# Substitutions in a nanobody against GK0828

The target is the UPF0738 protein GK0828 from Bacillaceae: MNEKWIVERVEREGGRLWLYVNDAPVPLARVTPKRHMLVDSDALAFAYILETDDRFLYVMIPKPWWPELKAALDAKEPVWLRCGERTLELEQFHDELSYLLENIRGNANYGEALEQAVQDVFFEQ

The starting nanobody, numbered sequentially along its chain: QWQLVESGGGLVQAGGSLRLSCTASGFTVSNYIMGWYRQTAGNEREWVAAILSYDFALYADSVKGRFTISRDNAKNTVYLQMNSLKPEDTAVYYCAAIPYFLVMSNSNVKYWGQGTPVTVSS

Computed backbone of the complex, before any changes:
């Protein structure tokens, strides 16, 4: 079963994009960033893969936070996950997001809603 | 016009090994997240393994360290090497193709194979 941690708040501070999750059932010290991203087209959310104790899980970043992702991508700001006082850098986030965004453009496999949302936030102009 | 054909299932003693194969026609496996799912009677299909870009492989906890997914793009074929088999691994195994970058939920599977039964006896 794939566990999902939903980002509930973001903040651009100190040259970083912070993604906040509140009730992570596993301490961040026990997770490893896996440097891969997927998308959930039904939820309109990007998913960054983490691994803990031989299980993987998703950090889910819903569409309301995508403008901040765009700003961080443009500014080349590292992306960090935070739960309480524990933090974890989401390694290769920008490379994976950029690759994923280019694959969504003009691709019917993702559905019109996802294609349009990505176009509006990341590729307007 | 598309097809996924699994093979390699059968009866094996606990502790044994099997290699499942899945050959695609009508589409190219390298354009999809390819995965294996399994199903026991009365349950939903359970994700087992997937192979992503750059041959990045993910495994369910229950099989990690025992199963290995791999891909041969020239043969348009995906494999599941299953070692140290346990009776709990008894199921019908399905090959699946998920559009690239979609999360690996059952509802995102675009193409399912017909399934290959695996029985692990104690």
């Amino acid at each position: 079963m794939n566990e999902k941690w939903i980002v509930e708040r973001v903040e651009r501070e100190g040259g970083r994009l912070w993604l906040y999750v509140n009730d992570a059932p596993v301490p961040l010290a026990r997770v490893t960033p896996k440097r891969h991203m997927l998308v959930d087209s039904d939820a309109l959310a990007f998913a960054y893969i983490l691994e803990t104790d031989d299980r993987f899980l998703y950090v889910m970043i819903p569409k309301p936070w995508w403008p901040e992702l765009k700003a961080a991508l443009d500014a080349k700001e590292p992306v960090w996950l935070r739960c309480g006082e524990r933090t974890l850098e989401l390694e290769q986030f920008h490379d994976e997001l950029s690759y994923l965004l280019e694959n969504i453009r003009g691709n019917a496999n993702y559905g019109e809603a996802l294609e349009q949302a990505v176009q509006d936030v990341f590729f307007e102009q | 016009q598309w097809q996924l054909v699994e093979s390699g299932g059968g009866l094996v003693q606990a502790g044994g090994s099997l290699r499942l194969s899945c050959t695609a026609s009508g589409f190219t496996v390298s354009n999809y997240i390819m995965g294996w799912y399994r199903q026991t009677a009365g349950n939903e299909r359970e994700w087992v393994a997937a192979i992503l870009s750059y041959d990045f492989a993910l495994y369910a906890d229950s099989v990690k360290g025992r199963f290995t997914i791999s891909r041969d793009n020239a043969k348009n074929t995906v494999y599941l090497q299953m070692n140290s088999l346990k009776p709990e691994d008894t199921a019908v195994y399905y090959c699946a193709a998920i559009p690239y970058f979609l999360v690996m939920s059952n509802s995102n599977v675009k193409y399912w194979g017909q399934g290959t039964p695996v029985t692990v006896s104690s």

All structures and binding outcomes here are computed predictions, and none comes from an assay.

## 1. p.Val103Arg

Problem: The starting nanobody is the first template. Its CDR3 Val103 rests against target Leu38, Asp40 and Tyr58 and shares a backbone hydrogen bond with target Val39. Is p.Val103Arg beneficial, detrimental or neutral?

Solution: Strongly detrimental, by prediction. No reliable bound arrangement emerges, and the template stands. Arginine is probably too long for this site, despite the nearby aspartate.

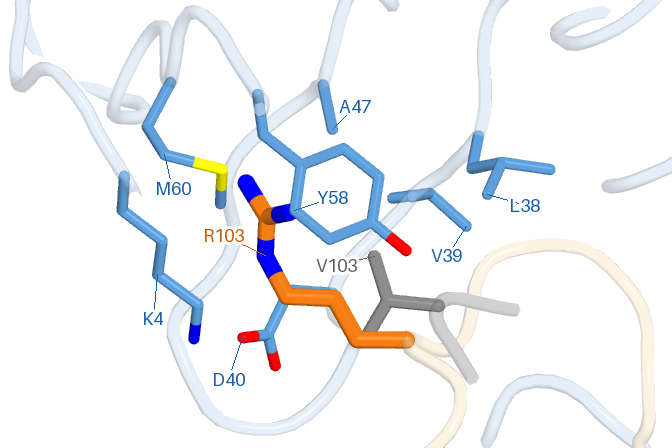
p.Val103Arg overlaid on the template's pose, with the old side chain gray, the new one orange and target residues, including Leu38, Asp40 and Tyr58, blue. Here and below, any dashes link polar atoms that lie close in one sampled model; the text goes by what most predictions agree on, which may be fewer bonds.

## 2. p.Ser53Arg

Problem: CDR2 Ser53 hydrogen-bonds to target His36. Would you expect p.Ser53Arg to help the binder engage?

Solution: Yes, it is predicted to help greatly, and this variant becomes the template. Arg53 bonds to target His36 through its backbone, lies against His36 and Tyr99, hydrogen-bonds to the Met37 backbone and forms a salt bridge with Glu96. Its length and charge likely recruit target groups beyond serine's reach.

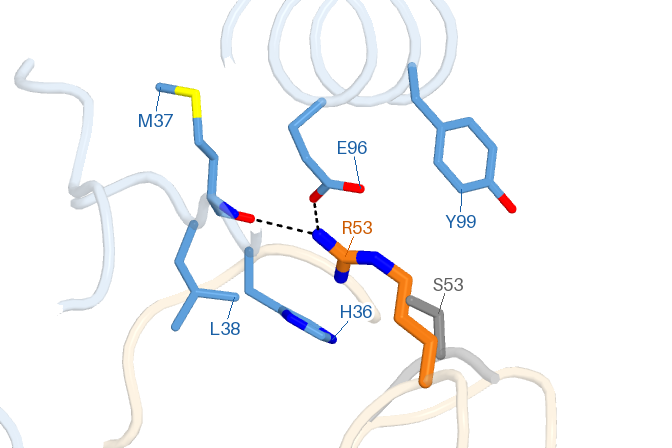
p.Ser53Arg with target His36, Met37, Glu96 and Tyr99.

## 3. p.Tyr100Phe/p.Leu102Pro

Problem: In CDR3, Tyr100 contacts target Tyr99, and Leu102 contacts target Tyr110. Quick check on p.Tyr100Phe/p.Leu102Pro: gain, loss or wash?

Solution: A large predicted loss, so neither is kept. The variant has no dependable binding mode. Proline may distort the loop, or the missing hydroxyl may matter; the pair cannot separate these effects.

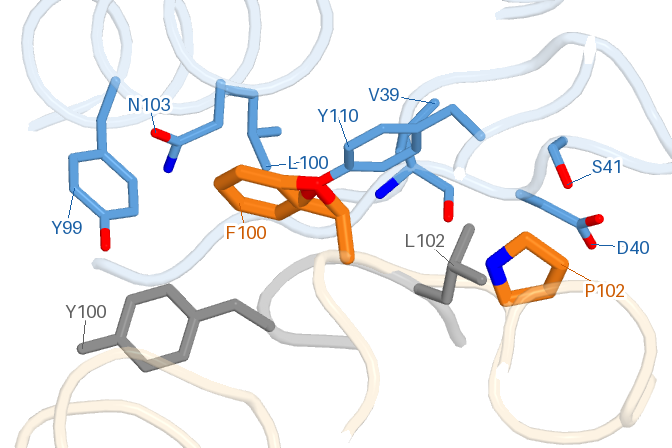
p.Tyr100Phe/p.Leu102Pro with target Val39, Tyr99 and Tyr110.

## 4. p.Leu102Phe

Problem: CDR3 Leu102 leans on target Tyr110. With p.Leu102Phe, is predicted binding stronger or weaker?

Solution: Weaker in the model, and the template stays. The ring touches target Val39 and Ser41 as well as Tyr110, but its bulk may crowd a region already holding binder Phe101.

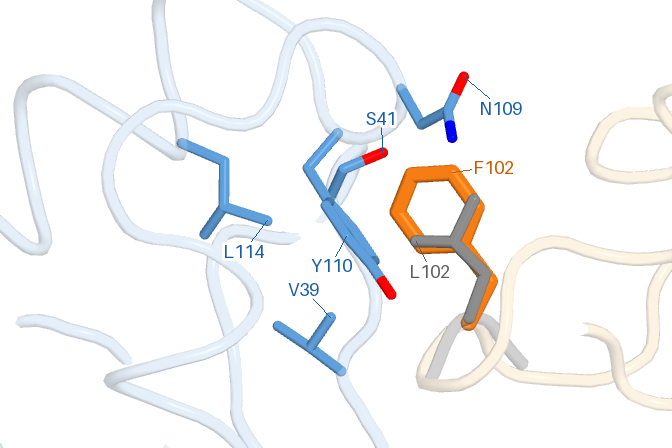
p.Leu102Phe with target Val39, Ser41 and Tyr110.

## 5. p.Leu102Ser

Problem: p.Leu102Ser replaces the same leucine, beside target Tyr110, with a small polar residue. Choose a label: beneficial, detrimental or neutral.

Solution: Beneficial in the prediction, making this the template. Ser102 only grazes target Leu38, Val39 and Tyr110. Elsewhere, binder Met104 gains contact with target Leu38, and binder Ser107 hydrogen-bonds to target Asp42. Less bulk beside binder Phe101 may let the loop settle.

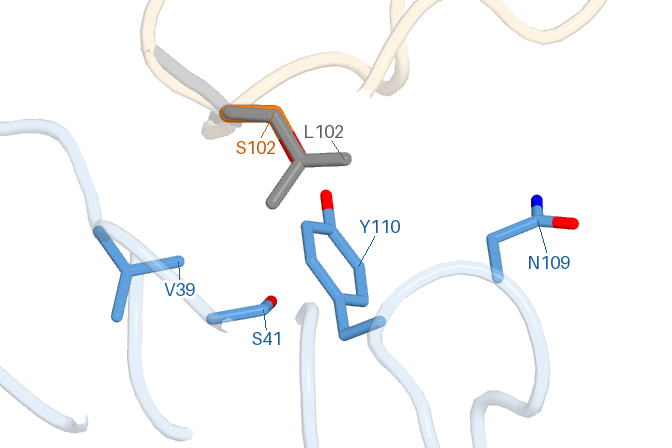
p.Leu102Ser with target Val39, Ser41 and Tyr110.

## 6. p.Arg53Val/p.Phe101Leu

Problem: CDR2 Arg53 engages target His36, Met37 and Glu96. CDR3 Phe101 sits among target Tyr99, Leu100, Asn103 and Tyr110, its backbone bonding to Val39 and Tyr110. Should p.Arg53Val/p.Phe101Leu help engagement?

Solution: No, it is expected to hinder it severely, and both are dropped. No convincing complex is found. Valine cannot supply arginine's salt bridge, a plausible cause, though neither substitution is isolated.

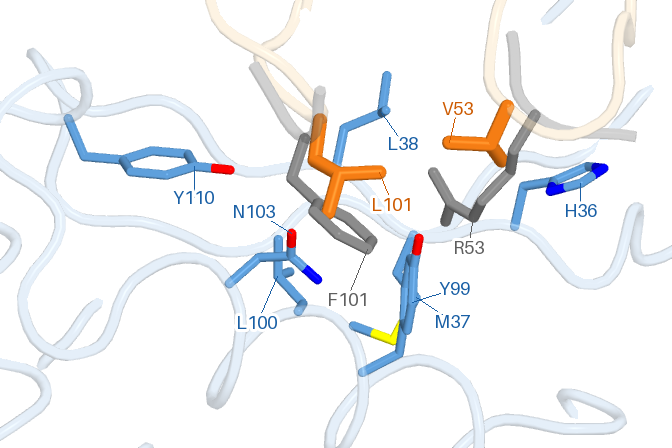
p.Arg53Val/p.Phe101Leu with target His36, Tyr99, Leu100 and Tyr110.

## 7. p.Met104Ala

Problem: CDR3 Met104 touches target Leu38. Is p.Met104Ala a gain, a loss or a wash?

Solution: A large computed loss, so methionine stays. Alanine makes no lasting target contact, and binder Trp47 loses its contact with target Phe56. The longer nonpolar side chain may cover the target's strand surface or support CDR3.

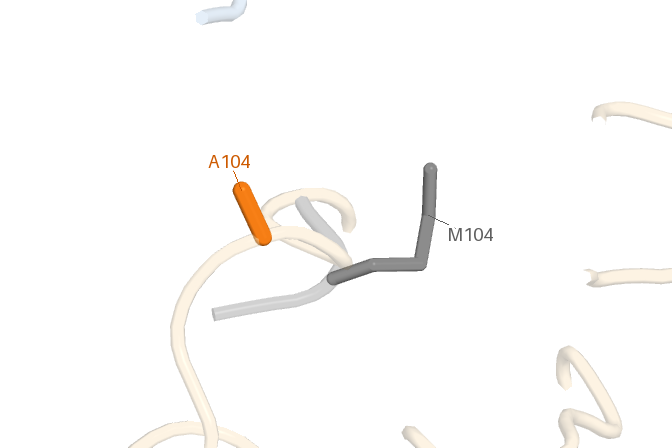
p.Met104Ala with the template overlaid on the variant's pose and no target residue near enough to draw.

## 8. p.Lys110Phe

Problem: CDR3 Lys110 lies against target Asn109 and hydrogen-bonds to it. Pick the word for predicted binding after p.Lys110Phe: stronger or weaker?

Solution: Much weaker, by prediction, and lysine is retained. The variant cannot be placed reliably on the target. A nonpolar ring cannot donate lysine's hydrogen bond, which may explain the result.

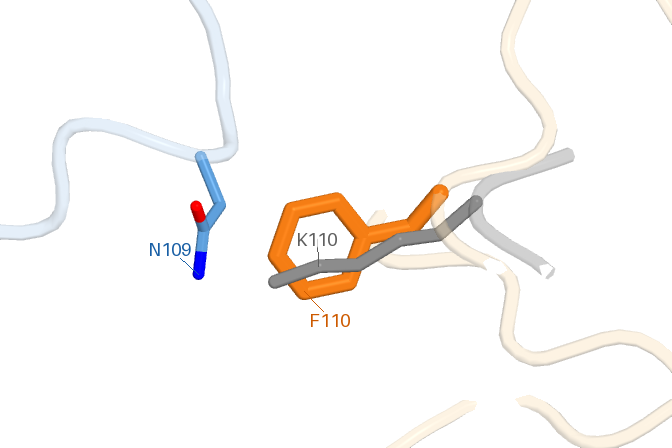
p.Lys110Phe with target Asn109.

## 9. p.Phe56Met

Problem: The binder's CDR2 Phe56 covers target Lys34, His36 and Ile49. Which label fits p.Phe56Met: beneficial, detrimental or neutral?

Solution: About neutral in the model, so the template is unchanged. Methionine keeps target Lys34 and His36 but loses Ile49. A flexible hydrophobic side chain apparently does most of the ring's job.

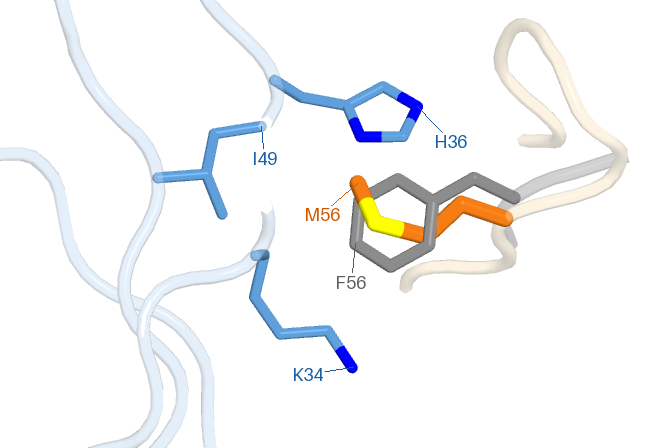
p.Phe56Met with target Lys34, His36 and Ile49.

## 10. p.Val103Thr

Problem: CDR3 Val103 meets target Leu38, Asp40 and Tyr58 and pairs with the Val39 backbone. Would p.Val103Thr help engagement?

Solution: No, predicted engagement seems unaffected, and valine stays. Threonine preserves these contacts except the one with target Tyr58. It shares valine's compact, branched shape, which probably matters more here than being wholly nonpolar.

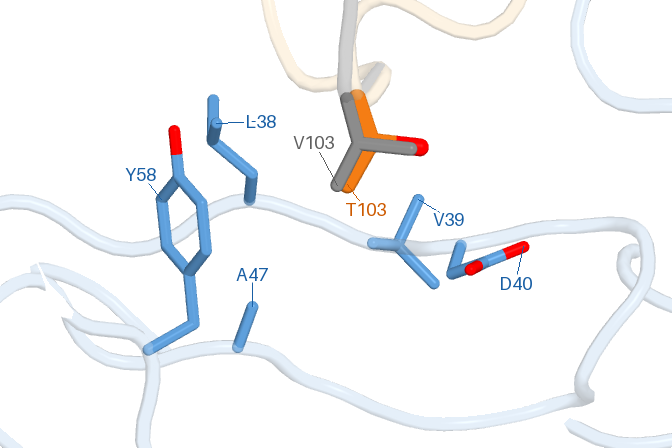
p.Val103Thr with target Leu38, Val39, Asp40 and Tyr58.

## 11. p.Pro99Ser

Problem: CDR3 Pro99 nestles against target Asn109 and Tyr110. Quick check on p.Pro99Ser: gain, loss or wash?

Solution: A heavy predicted loss, so proline remains. No trustworthy bound structure emerges. Proline's ring likely provides both a contact surface and a backbone restraint that serine lacks.

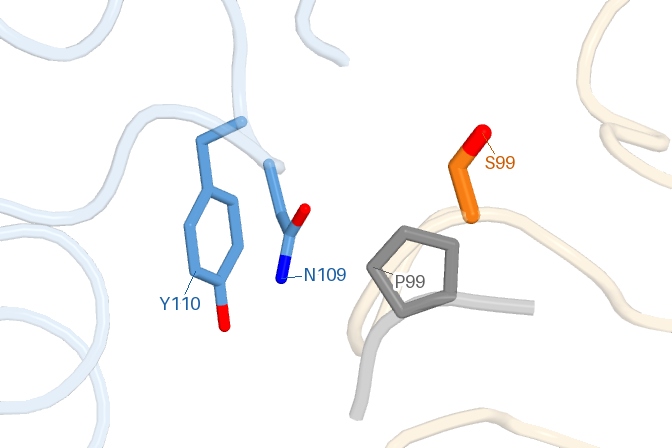
p.Pro99Ser with target Asn109 and Tyr110.

## 12. p.Phe56Leu/p.Phe101Gly

Problem: CDR2 Phe56 contacts target Lys34, His36 and Ile49, while the CDR3 Phe101 ring contacts target Tyr99, Leu100, Asn103 and Tyr110. Is modelled binding stronger or weaker with p.Phe56Leu/p.Phe101Gly?

Solution: Far weaker, as computed, and the template holds. Leu56 misses target Ile49, Gly101 keeps only the backbone bond to target Val39, and binder Arg53 loses its bond to target Met37. Reduced packing in both loops may be too costly, but neither substitution can be blamed alone.

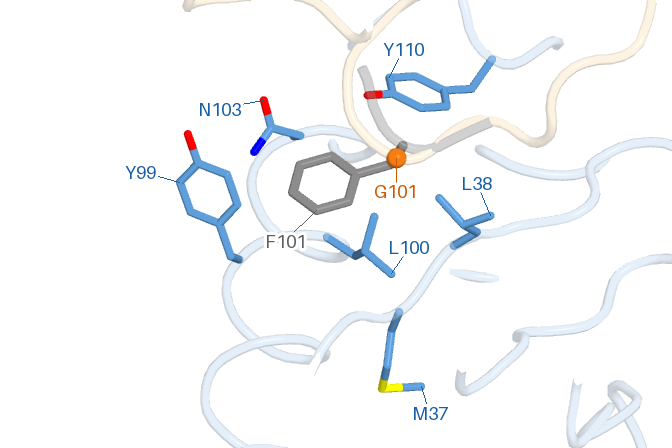
p.Phe101Gly with target Tyr99, Leu100, Asn103 and Tyr110.

## 13. p.Arg53Lys/p.Phe56Glu

Problem: In CDR2, Arg53 engages target His36, Met37 and Glu96, and Phe56 covers target Lys34, His36 and Ile49. Is p.Arg53Lys/p.Phe56Glu beneficial, detrimental or neutral?

Solution: Highly detrimental in the prediction, so neither is kept. Lys53 retains the salt bridge to target Glu96 but loses the Met37 bond. Glu56 forms a salt bridge with target Lys34 and a hydrogen bond to His36. These polar links may not repay the lost hydrophobic packing, though either substitution could be responsible.

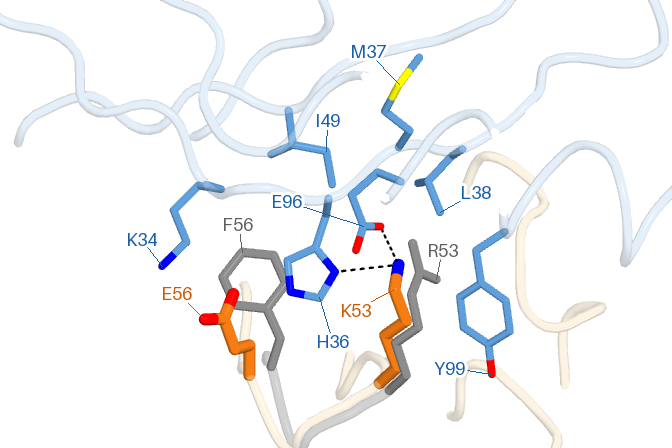
p.Arg53Lys/p.Phe56Glu with target Lys34, His36, Ile49 and Glu96.

## 14. p.Leu52Lys/p.Ser107Asn

Problem: CDR2 Leu52 rests on target His36, and CDR3 Ser107 hydrogen-bonds to target Asp42. Would you expect p.Leu52Lys/p.Ser107Asn to help?

Solution: No, it is predicted to hinder engagement greatly, and the template stands. The bound position becomes uncertain. Lysine may bury a charge near target Leu38 and Ile49, although asparagine could also contribute.

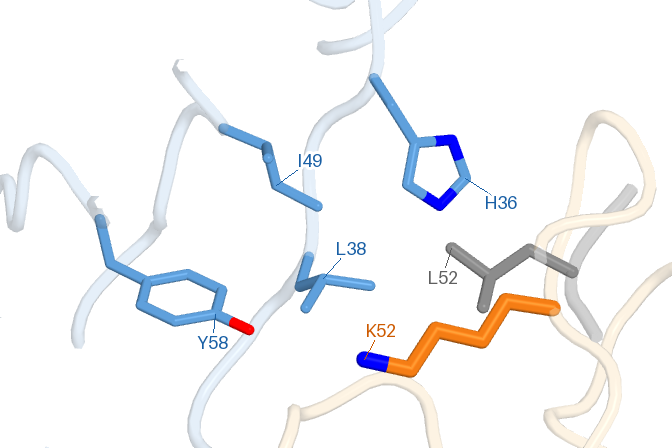
p.Leu52Lys with target His36, Leu38, Ile49 and Tyr58.

## 15. p.Leu58Ala

Problem: CDR2 Leu58 lies against target Phe56. Is p.Leu58Ala a gain, a loss or a wash?

Solution: A predicted loss, so leucine stays. Alanine still touches that ring, but binder Val103 loses contact with target Tyr58. A shorter side chain probably fills the space less well, shifting the fit.

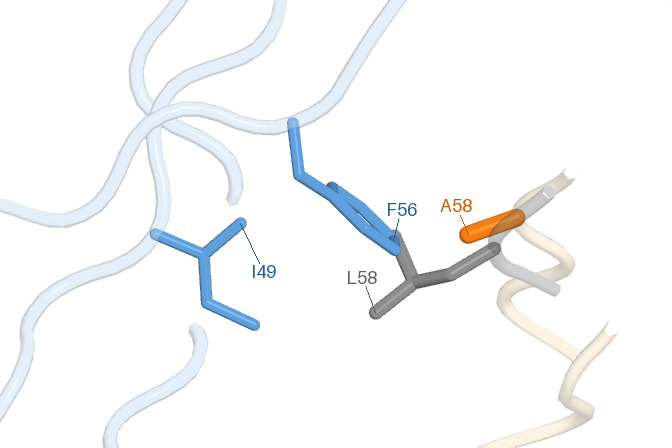
p.Leu58Ala with target Ile49 and Phe56.

## 16. p.Phe101Gly/p.Ser102Leu

Problem: The CDR3 Phe101 ring meets target Tyr99, Leu100, Asn103 and Tyr110, while binder Ser102 brushes target Leu38, Val39 and Tyr110. Does p.Phe101Gly/p.Ser102Leu make predicted binding stronger or weaker?

Solution: Stronger in the model, and this becomes the template. Gly101 keeps the backbone bond to target Val39, and Leu102 rests on target Tyr110. Binder Arg53 adds a salt bridge to target Asp95 while losing its Met37 bond. Removing the ring may make room for leucine, which fares worse than serine beside binder Phe101. The credit belongs to the pair.

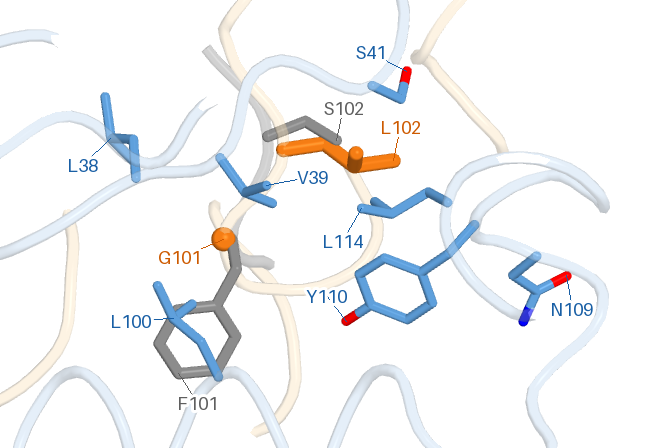
p.Phe101Gly/p.Ser102Leu with target Val39, Leu100 and Tyr110.

## 17. p.Tyr59Ser

Problem: CDR2 Tyr59 only skims target Phe56. Choose a label for p.Tyr59Ser: beneficial, detrimental or neutral.

Solution: Roughly neutral, as computed, and tyrosine stays. Serine makes similarly faint contact, suggesting that this side chain contributes little to the interface.

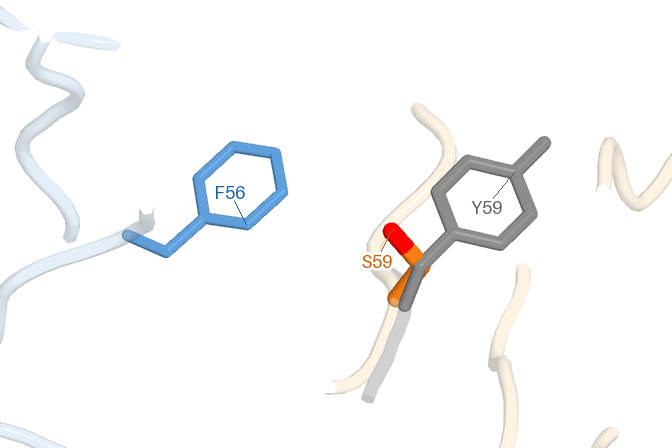
p.Tyr59Ser with target Phe56.

## What the target wants from a binder

The best design is variant 16, which differs from the start by p.Ser53Arg/p.Phe101Gly and is predicted to bind far better.

Its sequence is: QWQLVESGGGLVQAGGSLRLSCTASGFTVSNYIMGWYRQTAGNEREWVAAILRYDFALYADSVKGRFTISRDNAKNTVYLQMNSLKPEDTAVYYCAAIPYGLVMSNSNVKYWGQGTPVTVSS

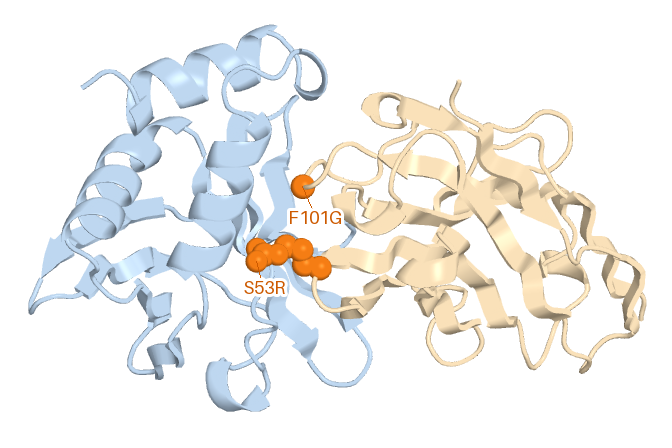
The final complex, with the target pale blue, the binder pale orange and the changes from the start, p.Ser53Arg/p.Phe101Gly, as orange spheres.

In CDR2, the predictions favor arginine at 53, reaching the target's acidic helix residues Asp95 and Glu96. They also favor substantial hydrophobic side chains at binder positions 52, 56 and 58, over target His36, Ile49 and Phe56. Methionine is tolerated at 56, and the evidence for 52 comes only from a paired substitution. Framework Asp61 and Lys64, never varied, add salt bridges to target Arg55 and Glu51.

In CDR3, they favor backbone pairing with target Val39 through positions 101 and 103, with compact valine or threonine at 103. Binder Pro99 and Lys110 are preferred against target Asn109, and binder Tyr100 lies on target Tyr99 and Leu100. Methionine beats alanine at 104, although it makes no steady target contact in the final complex. Positions 101 and 102 seem best chosen together, one small and one bulky, with glycine followed by leucine ranking highest.

The predictions disfavor arginine at 103, serine at 99, alanine at 58 or 104, phenylalanine at 110, and bulk at both 101 and 102, even when that bulk adds contacts.